The target is a bacterial virulence domain-containing protein from Chitinophagaceae, and the sequence here may be a single domain of it.

Target sequence: MMNSVKVLLILFLFINTKVMAQSLPVDTFNSNDVQKPLIFYLTGDGGMNNFSRSFVKEWNSKGYPVAALNIKSYLWKGKTPDKAAADITGLLRRYINDWKRQSVVLIGYSLGADILPFVQTRLAADVSNHVSDVVLISPSATTDFKVHLLYGSDGVNVPAEINKLTKPTLVLFGNNEKNVPEKSIINKHVAILKVPGDHHYNNEVAMLVQQITDRL

Starting design, a 71-residue minibinder: EELSDDELDHLRDMLPSPEDREWFERRIVLGEGDDDDDDEPYTEEERAEGREYLRLIDEHKEEIEEFRRRQ

This is the structural model for those sequences.
């Protein structure tokens, strides 16, 4: 019979684990397919909207474990690049360890794609060593690391940071997107892919995921 | 108030699930959990922006859903 001290200790550890897991707006979708890398996905400023939920479900249906950071909620208060990198380092350490994944694919969409290069260049080395690929879907020219209810445009230069990446990187733009900063991306580690559709890829989520998986 | 097509398209993209809305309201608007040492509390301006977002979603719901169906 377990004594009262051991029961209280188990309850305490369980409570503390739940509190840490709930401090950042992350949705998780684990998988039993041990061959698949962890997908760590940064949404756009719409958060876990229909597009991002479909995107995550498509990855997960292919056997990938997914952790999705809701950028709407996360960047409602602006962050520095260093703070964002520290937070994401902590999340990645947790999921790599808890889900026993040796390899991670980092994927950012829109605002998530804008901030991800700044995060990658600042990740702690122990976590960065697990990153096999970076995928940036529809990045823009600048970011201030904050969600704006009305359009905001000032900030740090996104292509300049993409040009610092040393991991294999795939950058996607829709064929119908206008004023994309692709000419400013000059990096031998980056492949640029133009895909049918607009900024939401005509909601062809399965096609979008297939284009990415074909090139991982 | 009358929103431009670009503003409505932006809000359409920001339509929350019930779970996303609950998290946003509790953490951002109401400040539950602001005592985490790793995070600064939300300012009143940030919380007011959160209230305005939810107001715009609620007040323009039919317009936003119409844009959604046309996509």
């Amino acid at each position: 019979m377990m004594n009262s001290v051991k029961v209280l200790l188990i309850l305490f550890l369980f409570i503390n684990t739940k509190v840490m897991a709930q401090s950042l707006p992350v949705d998780t979708f684990n998988s039993n397919d041990v061959q698949k890398p962890l997908i760590f996905y940064l949404t756009g400023d719409g958060g876990m909207n229909n597009f991002s939920r479909s995107f995550v479900k498509e990855w997960n249906s292919k056997g990938y474990p997914v952790a999705a950071l809701n950028i709407k909620s996360y960047l409602w208060k602006g962050k520095t690049p260093d703070k964002a990198a520290a937070d994401i380092t902590g999340l990645l350490r947790r999921y790599i360890n808890d889900w026993k994944r040796q390899s991670v694919v980092l994927i950012g969409y829109s605002l998530g794609a804008d901030i991800l290069p700044f995060v990658q260049t600042r990740l702690a080395a122990d976590v960065s060593n697990h990153v096999s690929d970076v995928v940036l879907i529809s990045p823009s020219a600048t970011t201030d690391f904050k969600v704006h209810l009305l359009y905001g445009s000032d900030g740090v230069n996104v292509p300049a940071e993409i040009n610092k990446l040393t991991k294999p990187t795939l950058v996607l733009f829709g064929n119908n997107e206008k004023n994309v900063p692709e000419k400013s991306i000059i990096n031998k580690h980056v492949a640029i892919l133009k895909v049918p559709g607009d900024h939401h890829y005509n909601n062809e989520v399965a096609m979008l995921v297939q284009q990415i998986t074909d090139r991982l | 108030e009358e929103l431009s097509d670009d503003e409505l398209d932006h809000l359409r993209d920001m339509l929350p699930s019930p779970e996303d809305r609950e998290w946003f309201e509790r953490r951002i608007v109401l400040g539950e959990g602001d005592d985490d040492d790793d995070d600064e509390p939300y300012t009143e301006e940030e919380r007011a922006e959160g209230r305005e977002y939810l107001r715009l979603i609620d007040e323009h719901k039919e317009e936003i859903e119409e844009f959604r169906r046309r996509q």

The target's site lies mostly in loops, which carry Asp45, Gly46, Asn49, Trp76, Lys77, Lys146 through Leu150, and His200. Its helices add Lys72, Ser73 and Lys83. All structures here are modelled, and each verdict on binding is a prediction drawn from the modelled interface rather than a measurement. Each variant is made from the best design so far and compared with it.

## Variant 1

Q: Binder Asp13, in helix 1, hydrogen-bonds to target Asn49 and His200. Binder Asp20, in helix 2, bonds to target Asn70 and forms a salt bridge with Lys72. What's the verdict on aspartate 13 to asparagine with aspartate 20 to threonine?

A: Unfavourable, with much weaker predicted binding and no reliable pose. Removing the negative charge beside target Lys72 is a plausible cause, though either replacement could be responsible.

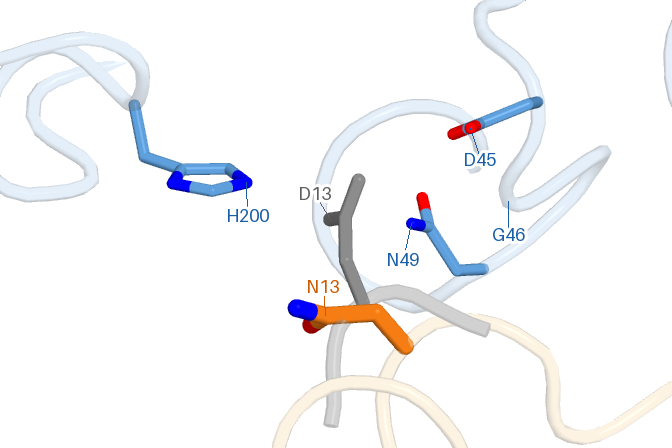
Aspartate 13 to asparagine near target Asp45, Asn49 and His200, with the old side chain gray, the new one orange and target residues blue. In every panel, a dashed line is a polar contact in that particular model; the text goes by what most predictions agree on, which may be fewer bonds.

## Variant 2

Q: In helix 1, binder Glu7 rests on target Leu150, and binder Leu11 grazes target Leu149. If I change glutamate 7 to lysine and leucine 11 to lysine, does binding go down?

A: Yes, it is predicted to drop sharply. The binder cannot be placed with confidence, so no contacts explain why.

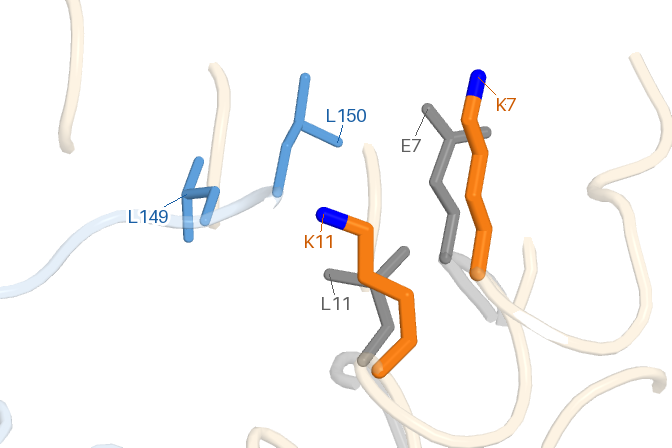
Glutamate 7 to lysine and leucine 11 to lysine, near target Leu149 and Leu150.

## Variant 3

Q: In helix 3, binder Glu49 meets target Trp76 and Lys146, while binder Tyr53 bonds to target Lys72 and lies against Trp76 and Leu149. Could glutamate 49 to aspartate and tyrosine 53 to glutamine, plus aspartate 13 to glutamine beside target Asn49, cost the binder some grip?

A: Yes, the modelled grip loosens greatly, leaving no trustworthy pose. Losing the aromatic ring may leave the target's nonpolar side chains uncovered.

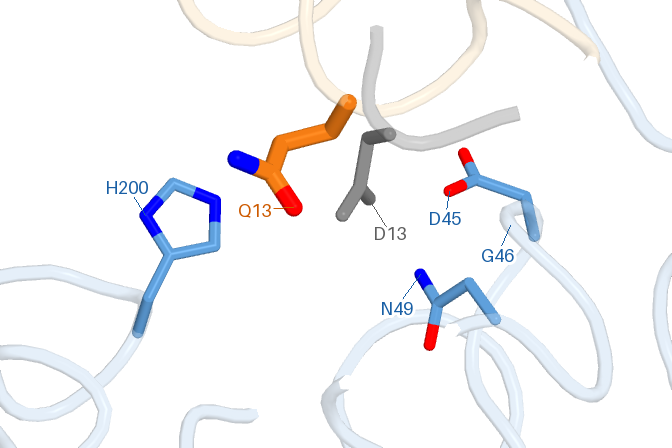
Aspartate 13 to glutamine, near target Asp45, Asn49 and His200.

## Variant 4

Q: In helix 3, binder Glu46 forms a salt bridge with target Lys77, and binder Leu56 touches target Leu149. What's the verdict on glutamate 46 to methionine with leucine 56 to methionine?

A: Unfavourable, with weaker predicted binding. Binder Met46 still touches target Lys77 but cannot pair with its charge, and binder Met56 only brushes target Leu149 and Leu150. Either loss could matter.

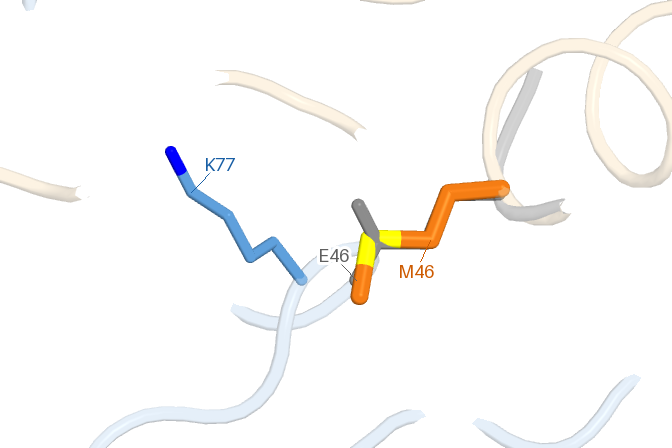
Glutamate 46 to methionine, near target Lys77.

## Variant 5

Q: Binder Phe24, in helix 2, leans on target Trp76, and binder Tyr42, in a loop, on target Lys77. If I change phenylalanine 24 to leucine and tyrosine 42 to isoleucine, does binding go down?

A: Yes, predicted binding falls steeply and the pose becomes uncertain. Smaller aliphatic side chains may not cover what the rings do.

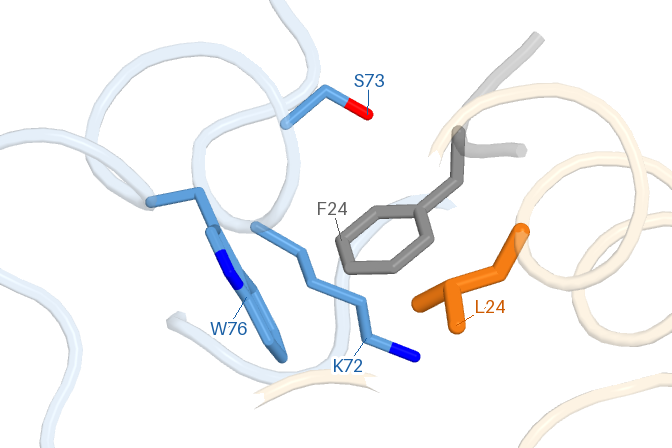
Phenylalanine 24 to leucine, near target Lys72, Ser73 and Trp76.

## Variant 6

Q: Binder Trp23 touches target Pro25 and Ser73, and its neighbour Phe24 touches target Trp76. Could tryptophan 23 to isoleucine with phenylalanine 24 to tyrosine loosen the grip?

A: Yes, the computed grip loosens greatly. Binder Tyr24 keeps target Trp76 and hydrogen-bonds to Lys72, but binder Ile23 makes no lasting contact, and binder Asp20 loses its hydrogen bond and salt bridge. These losses probably outweigh the gain.

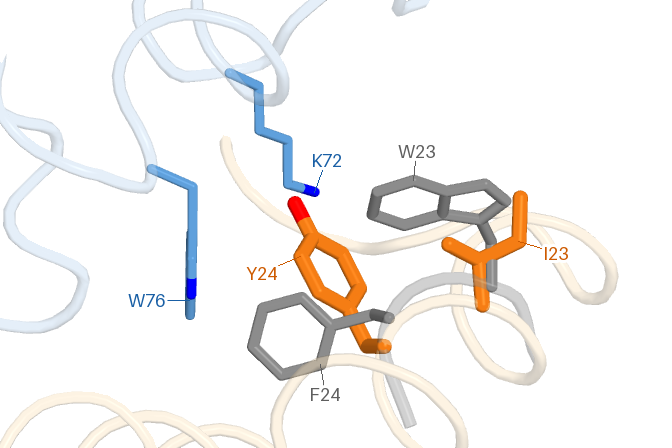
Phenylalanine 24 to tyrosine and tryptophan 23 to isoleucine near target Lys72 and Trp76, with the old binder laid onto the new pose.

## Variant 7

Q: Binder Leu11 grazes target Leu149, while binder Asp20 and Phe24 engage target Lys72 and Trp76 respectively. What's the verdict on leucine 11 to valine, aspartate 20 to glutamate and phenylalanine 24 to asparagine?

A: Unfavourable, with far weaker predicted binding and no dependable pose. A small polar side chain probably suits the target's tryptophan poorly, though its effect is not isolated.

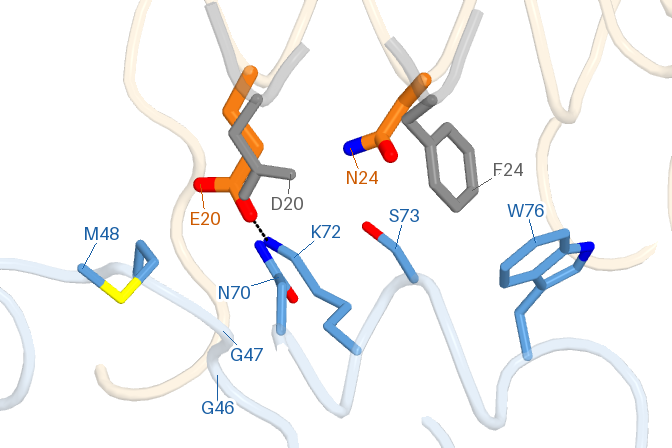
Aspartate 20 to glutamate and phenylalanine 24 to asparagine, near target Asn70, Lys72 and Trp76.

## Variant 8

Q: Binder Thr43 skims target Lys77 from a loop, binder Glu46 pairs with that lysine, and binder Glu49 pairs with target Lys146 while touching Trp76. If I change threonine 43 to serine, glutamate 46 to aspartate and glutamate 49 to leucine, does binding go down?

A: No, predicted binding goes up, and all three replacements are carried forward. Binder Leu49 lies against target Trp76 and Leu149, binder Asp46 takes over the salt bridge to target Lys146, and binder Ser43 makes no stable contact. The combination seems to add hydrophobic cover while keeping a charge pair.

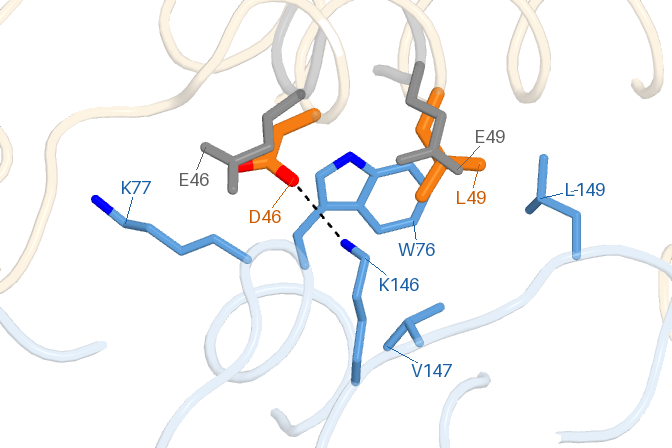
Glutamate 49 to leucine and glutamate 46 to aspartate, near target Trp76, Lys77, Lys146 and Leu149.

## Variant 9

Q: Binder Asp9, in helix 1, just reaches target His200, and binder Asp20 pairs with target Lys72. Could aspartate 9 to phenylalanine with aspartate 20 to tryptophan cost some grip?

A: Yes, the predicted grip is far looser, with no settled pose. A bulky neutral ring cannot supply the salt bridge, which may contribute.

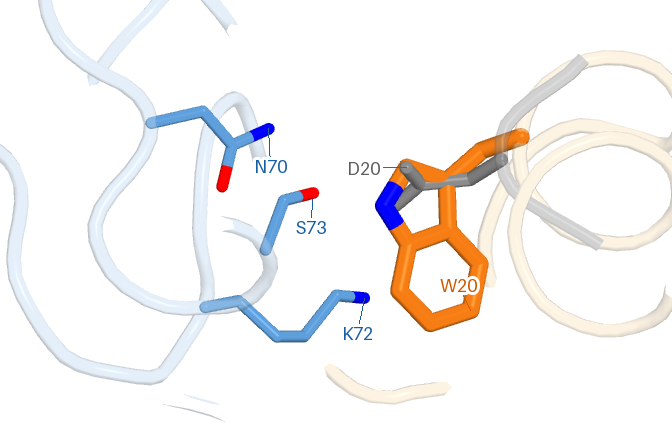
Aspartate 20 to tryptophan near target Asn70, Lys72 and Ser73, with the variant laid onto the earlier pose.

## Variant 10

Q: Binder His10, in helix 1, hydrogen-bonds to the target backbone at His148 and Leu149. Binder Asp39, in a loop, brushes target Lys83. What's the verdict on histidine 10 to lysine with aspartate 39 to tryptophan?

A: Unfavourable, with weaker computed binding. The pose shifts, binder Lys10 forms a salt bridge with target Asp45, and binder Trp39 only grazes target Leu24. The new charge pair apparently fails to repay the lost backbone bonds and helix 1 packing.

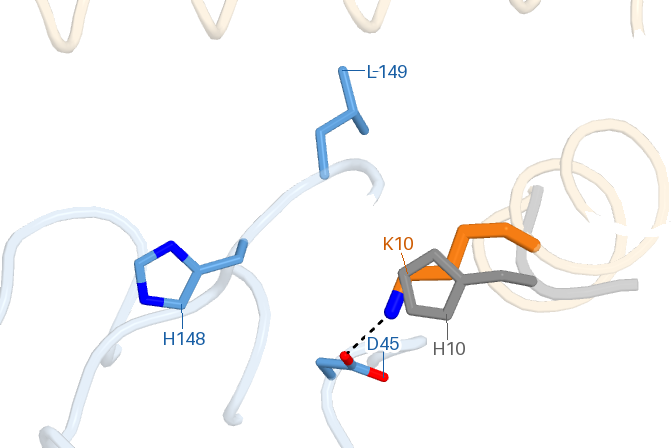
Histidine 10 to lysine, near target Asp45, His148 and Leu149.

## Variant 11

Q: Binder Asp20 pairs with target Lys72, and binder Gly50, in helix 3, hardly reaches target Trp76. If I change aspartate 20 to glutamate and glycine 50 to alanine, does binding go down?

A: No, it is predicted to rise, and both replacements are carried forward. Binder Glu20 keeps the salt bridge and also lies along the lysine, while binder Ala50 meets target Trp76. Each extra carbon may fill a gap, and alanine may steady the helix. Glu20 also appears in variant 7, suggesting that its companions cause the loss there.

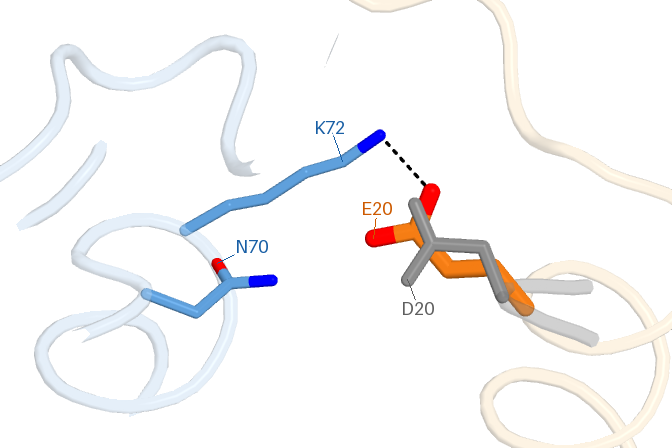
Aspartate 20 to glutamate, near target Asn70 and Lys72.

## Variant 12

Q: Binder Glu7 touches target Leu150, binder Phe24 covers target Lys72 and Trp76, and binder Leu49 spans target Trp76 and Leu149. Could glutamate 7 to aspartate, phenylalanine 24 to methionine and leucine 49 to isoleucine weaken the grip?

A: Yes, the modelled grip weakens greatly. Binder Asp7 and Ile49 keep the same partners, but binder Met24 misses target Lys72 and binder Glu52 leaves target Leu149. These modest changes do not fully explain so large a loss.

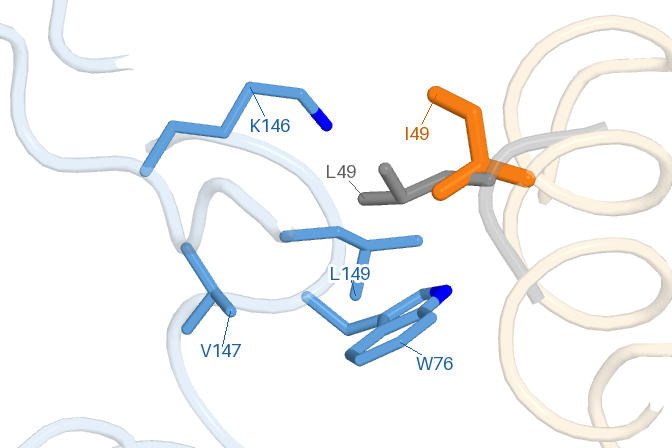
Leucine 49 to isoleucine, near target Trp76, Lys146 and Leu149.

## Variant 13

Q: Binder Asp13 bonds to target Asn49 and His200 but sits near the like charge of target Asp45. Binder Phe24 covers target Lys72 and Trp76, and binder Glu52, in helix 3, touches target Leu149. What's the verdict on aspartate 13 to methionine, phenylalanine 24 to aspartate and glutamate 52 to isoleucine?

A: Unfavourable, with much weaker predicted binding. In the binder, Met13 loses the side-chain hydrogen bonds and Ile52 has no lasting contact. Binder Asp24 pairs with target Lys72 and bonds to Ser73 but leaves Trp76, suggesting that new polar contacts cannot offset these losses.

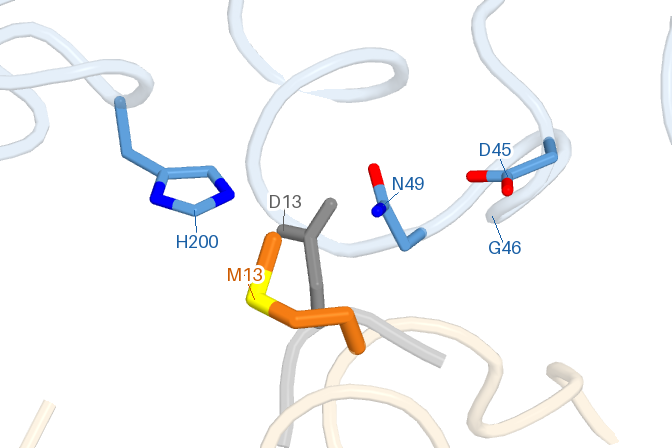
Aspartate 13 to methionine, near target Asp45, Asn49 and His200.

## Variant 14

Q: Binder Met14, in helix 1, nestles among target Asp45, Lys72 and Leu149, and binder loop residues Glu40 and Tyr42 contact target Lys77. If I change methionine 14 to tyrosine, glutamate 40 to tryptophan and tyrosine 42 to glutamate, does binding go down?

A: Yes, computed binding drops sharply. Binder Tyr14 hydrogen-bonds to target Asp45 and binder Trp40 meets target Gly78 and Lys79, but both loop positions release target Lys77. The pose shifts and helix 1 loses its contacts with target Leu150, perhaps to accommodate the larger residues.

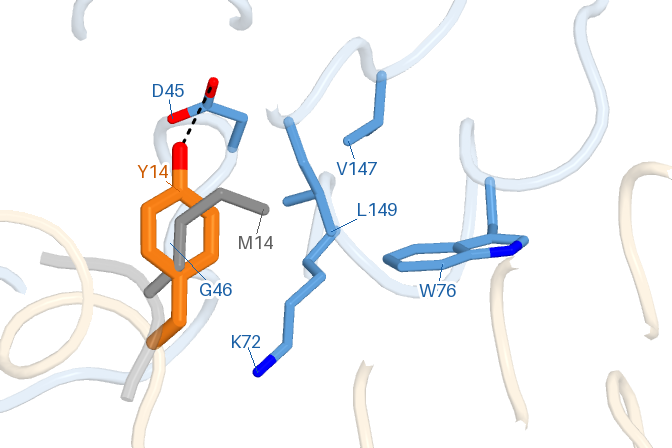
Methionine 14 to tyrosine, near target Asp45, Gly46, Lys72 and Leu149.

## Variant 15

Q: Binder Phe24 and Tyr53 both engage target Lys72 and Trp76, and binder Glu52 touches target Leu149. Could phenylalanine 24 to arginine, glutamate 52 to glutamine and tyrosine 53 to isoleucine cost some grip?

A: Yes, the predicted grip loosens greatly, and no convincing pose emerges. Likely causes are the loss of both rings and a positive charge near target Lys72.

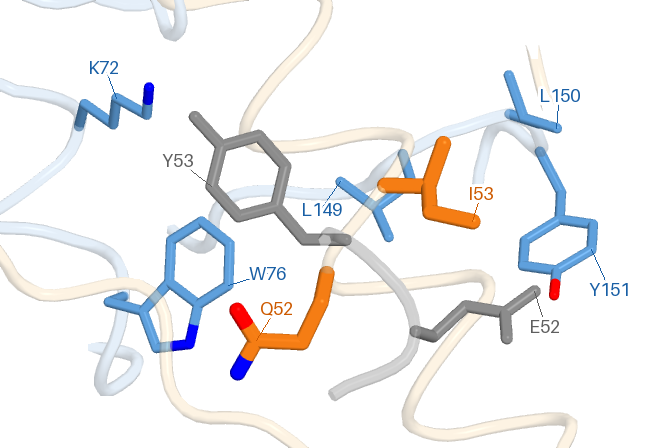
Tyrosine 53 to isoleucine and glutamate 52 to glutamine near target Lys72, Trp76 and Leu149, with the variant laid onto the earlier pose.

## Variant 16

Q: Binder Glu20 pairs with target Lys72, binder Glu40 makes a backbone bond to target Lys77, and binder Leu49 spans target Trp76 and Leu149. What's the verdict on glutamate 20 to phenylalanine, glutamate 40 to aspartate and leucine 49 to isoleucine?

A: Unfavourable, with far weaker expected binding and an unresolved pose. The missing acid at position 20 is again a suspect, though isoleucine's branching may also suit helix 3 poorly.

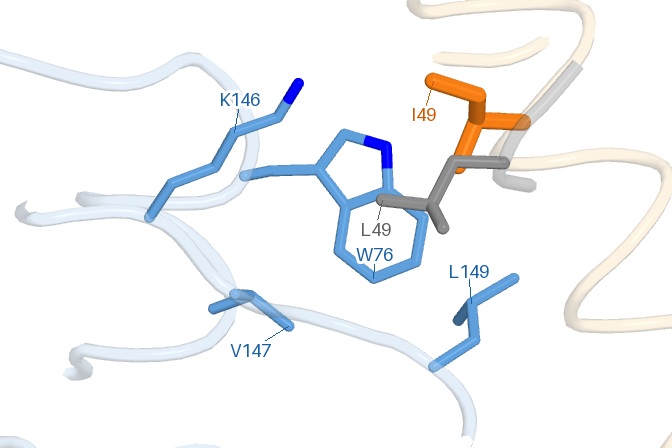
Leucine 49 to isoleucine, near target Trp76, Val147 and Leu149.

## Variant 17

Q: Binder Arg12, in helix 1, skims target His200, and binder Asp34, in a loop, has no regular target partner. If I change arginine 12 to leucine and aspartate 34 to arginine, does binding go down?

A: No, predicted binding holds about steady. Neither new residue makes a lasting contact, which probably explains the tolerance, and neither is carried forward.

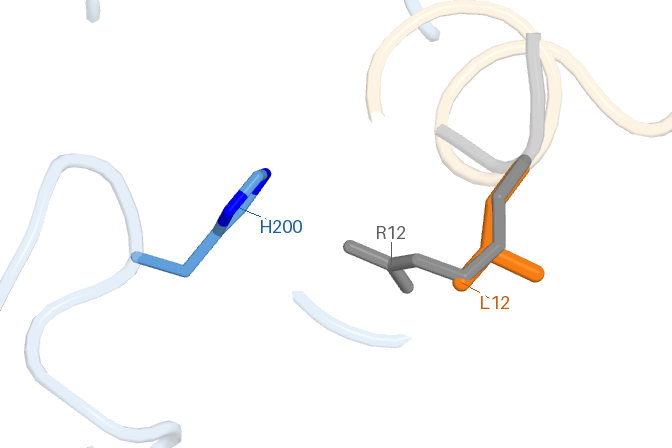
Arginine 12 to leucine, near target His200.

## What the target wants

The best design overall is variant 11, which is predicted to bind better than the start. It carries aspartate 20 to glutamate, threonine 43 to serine, glutamate 46 to aspartate, glutamate 49 to leucine and glycine 50 to alanine.

Final sequence: EELSDDELDHLRDMLPSPEEREWFERRIVLGEGDDDDDDEPYSEEDRALAREYLRLIDEHKEEIEEFRRRQ

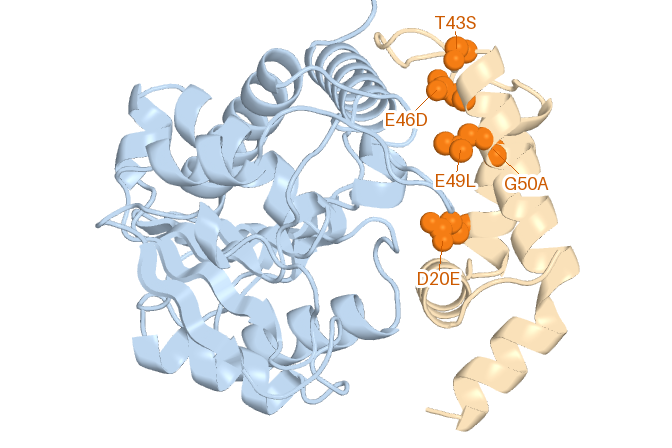
The final complex, with the target pale blue, the binder pale orange and side chains that differ from the start as orange spheres.

The predictions favour hydrophobic cover over target Trp76 and Leu149, supplied by the binder's aromatic Phe24 and Tyr53, aliphatic Leu49 and small Ala50. Around that core they favour acids at binder positions 20 and 46, facing target Lys72 and Lys146. They also favour keeping the binder's hydrogen-bonding His10 and Asp13 and its close-fitting Met14, Trp23 and Tyr42.

They disfavour removing either acid, replacing Phe24, or giving up packing and backbone bonds for a new salt bridge. Because every variant combines replacements, each preference at a single position remains an inference.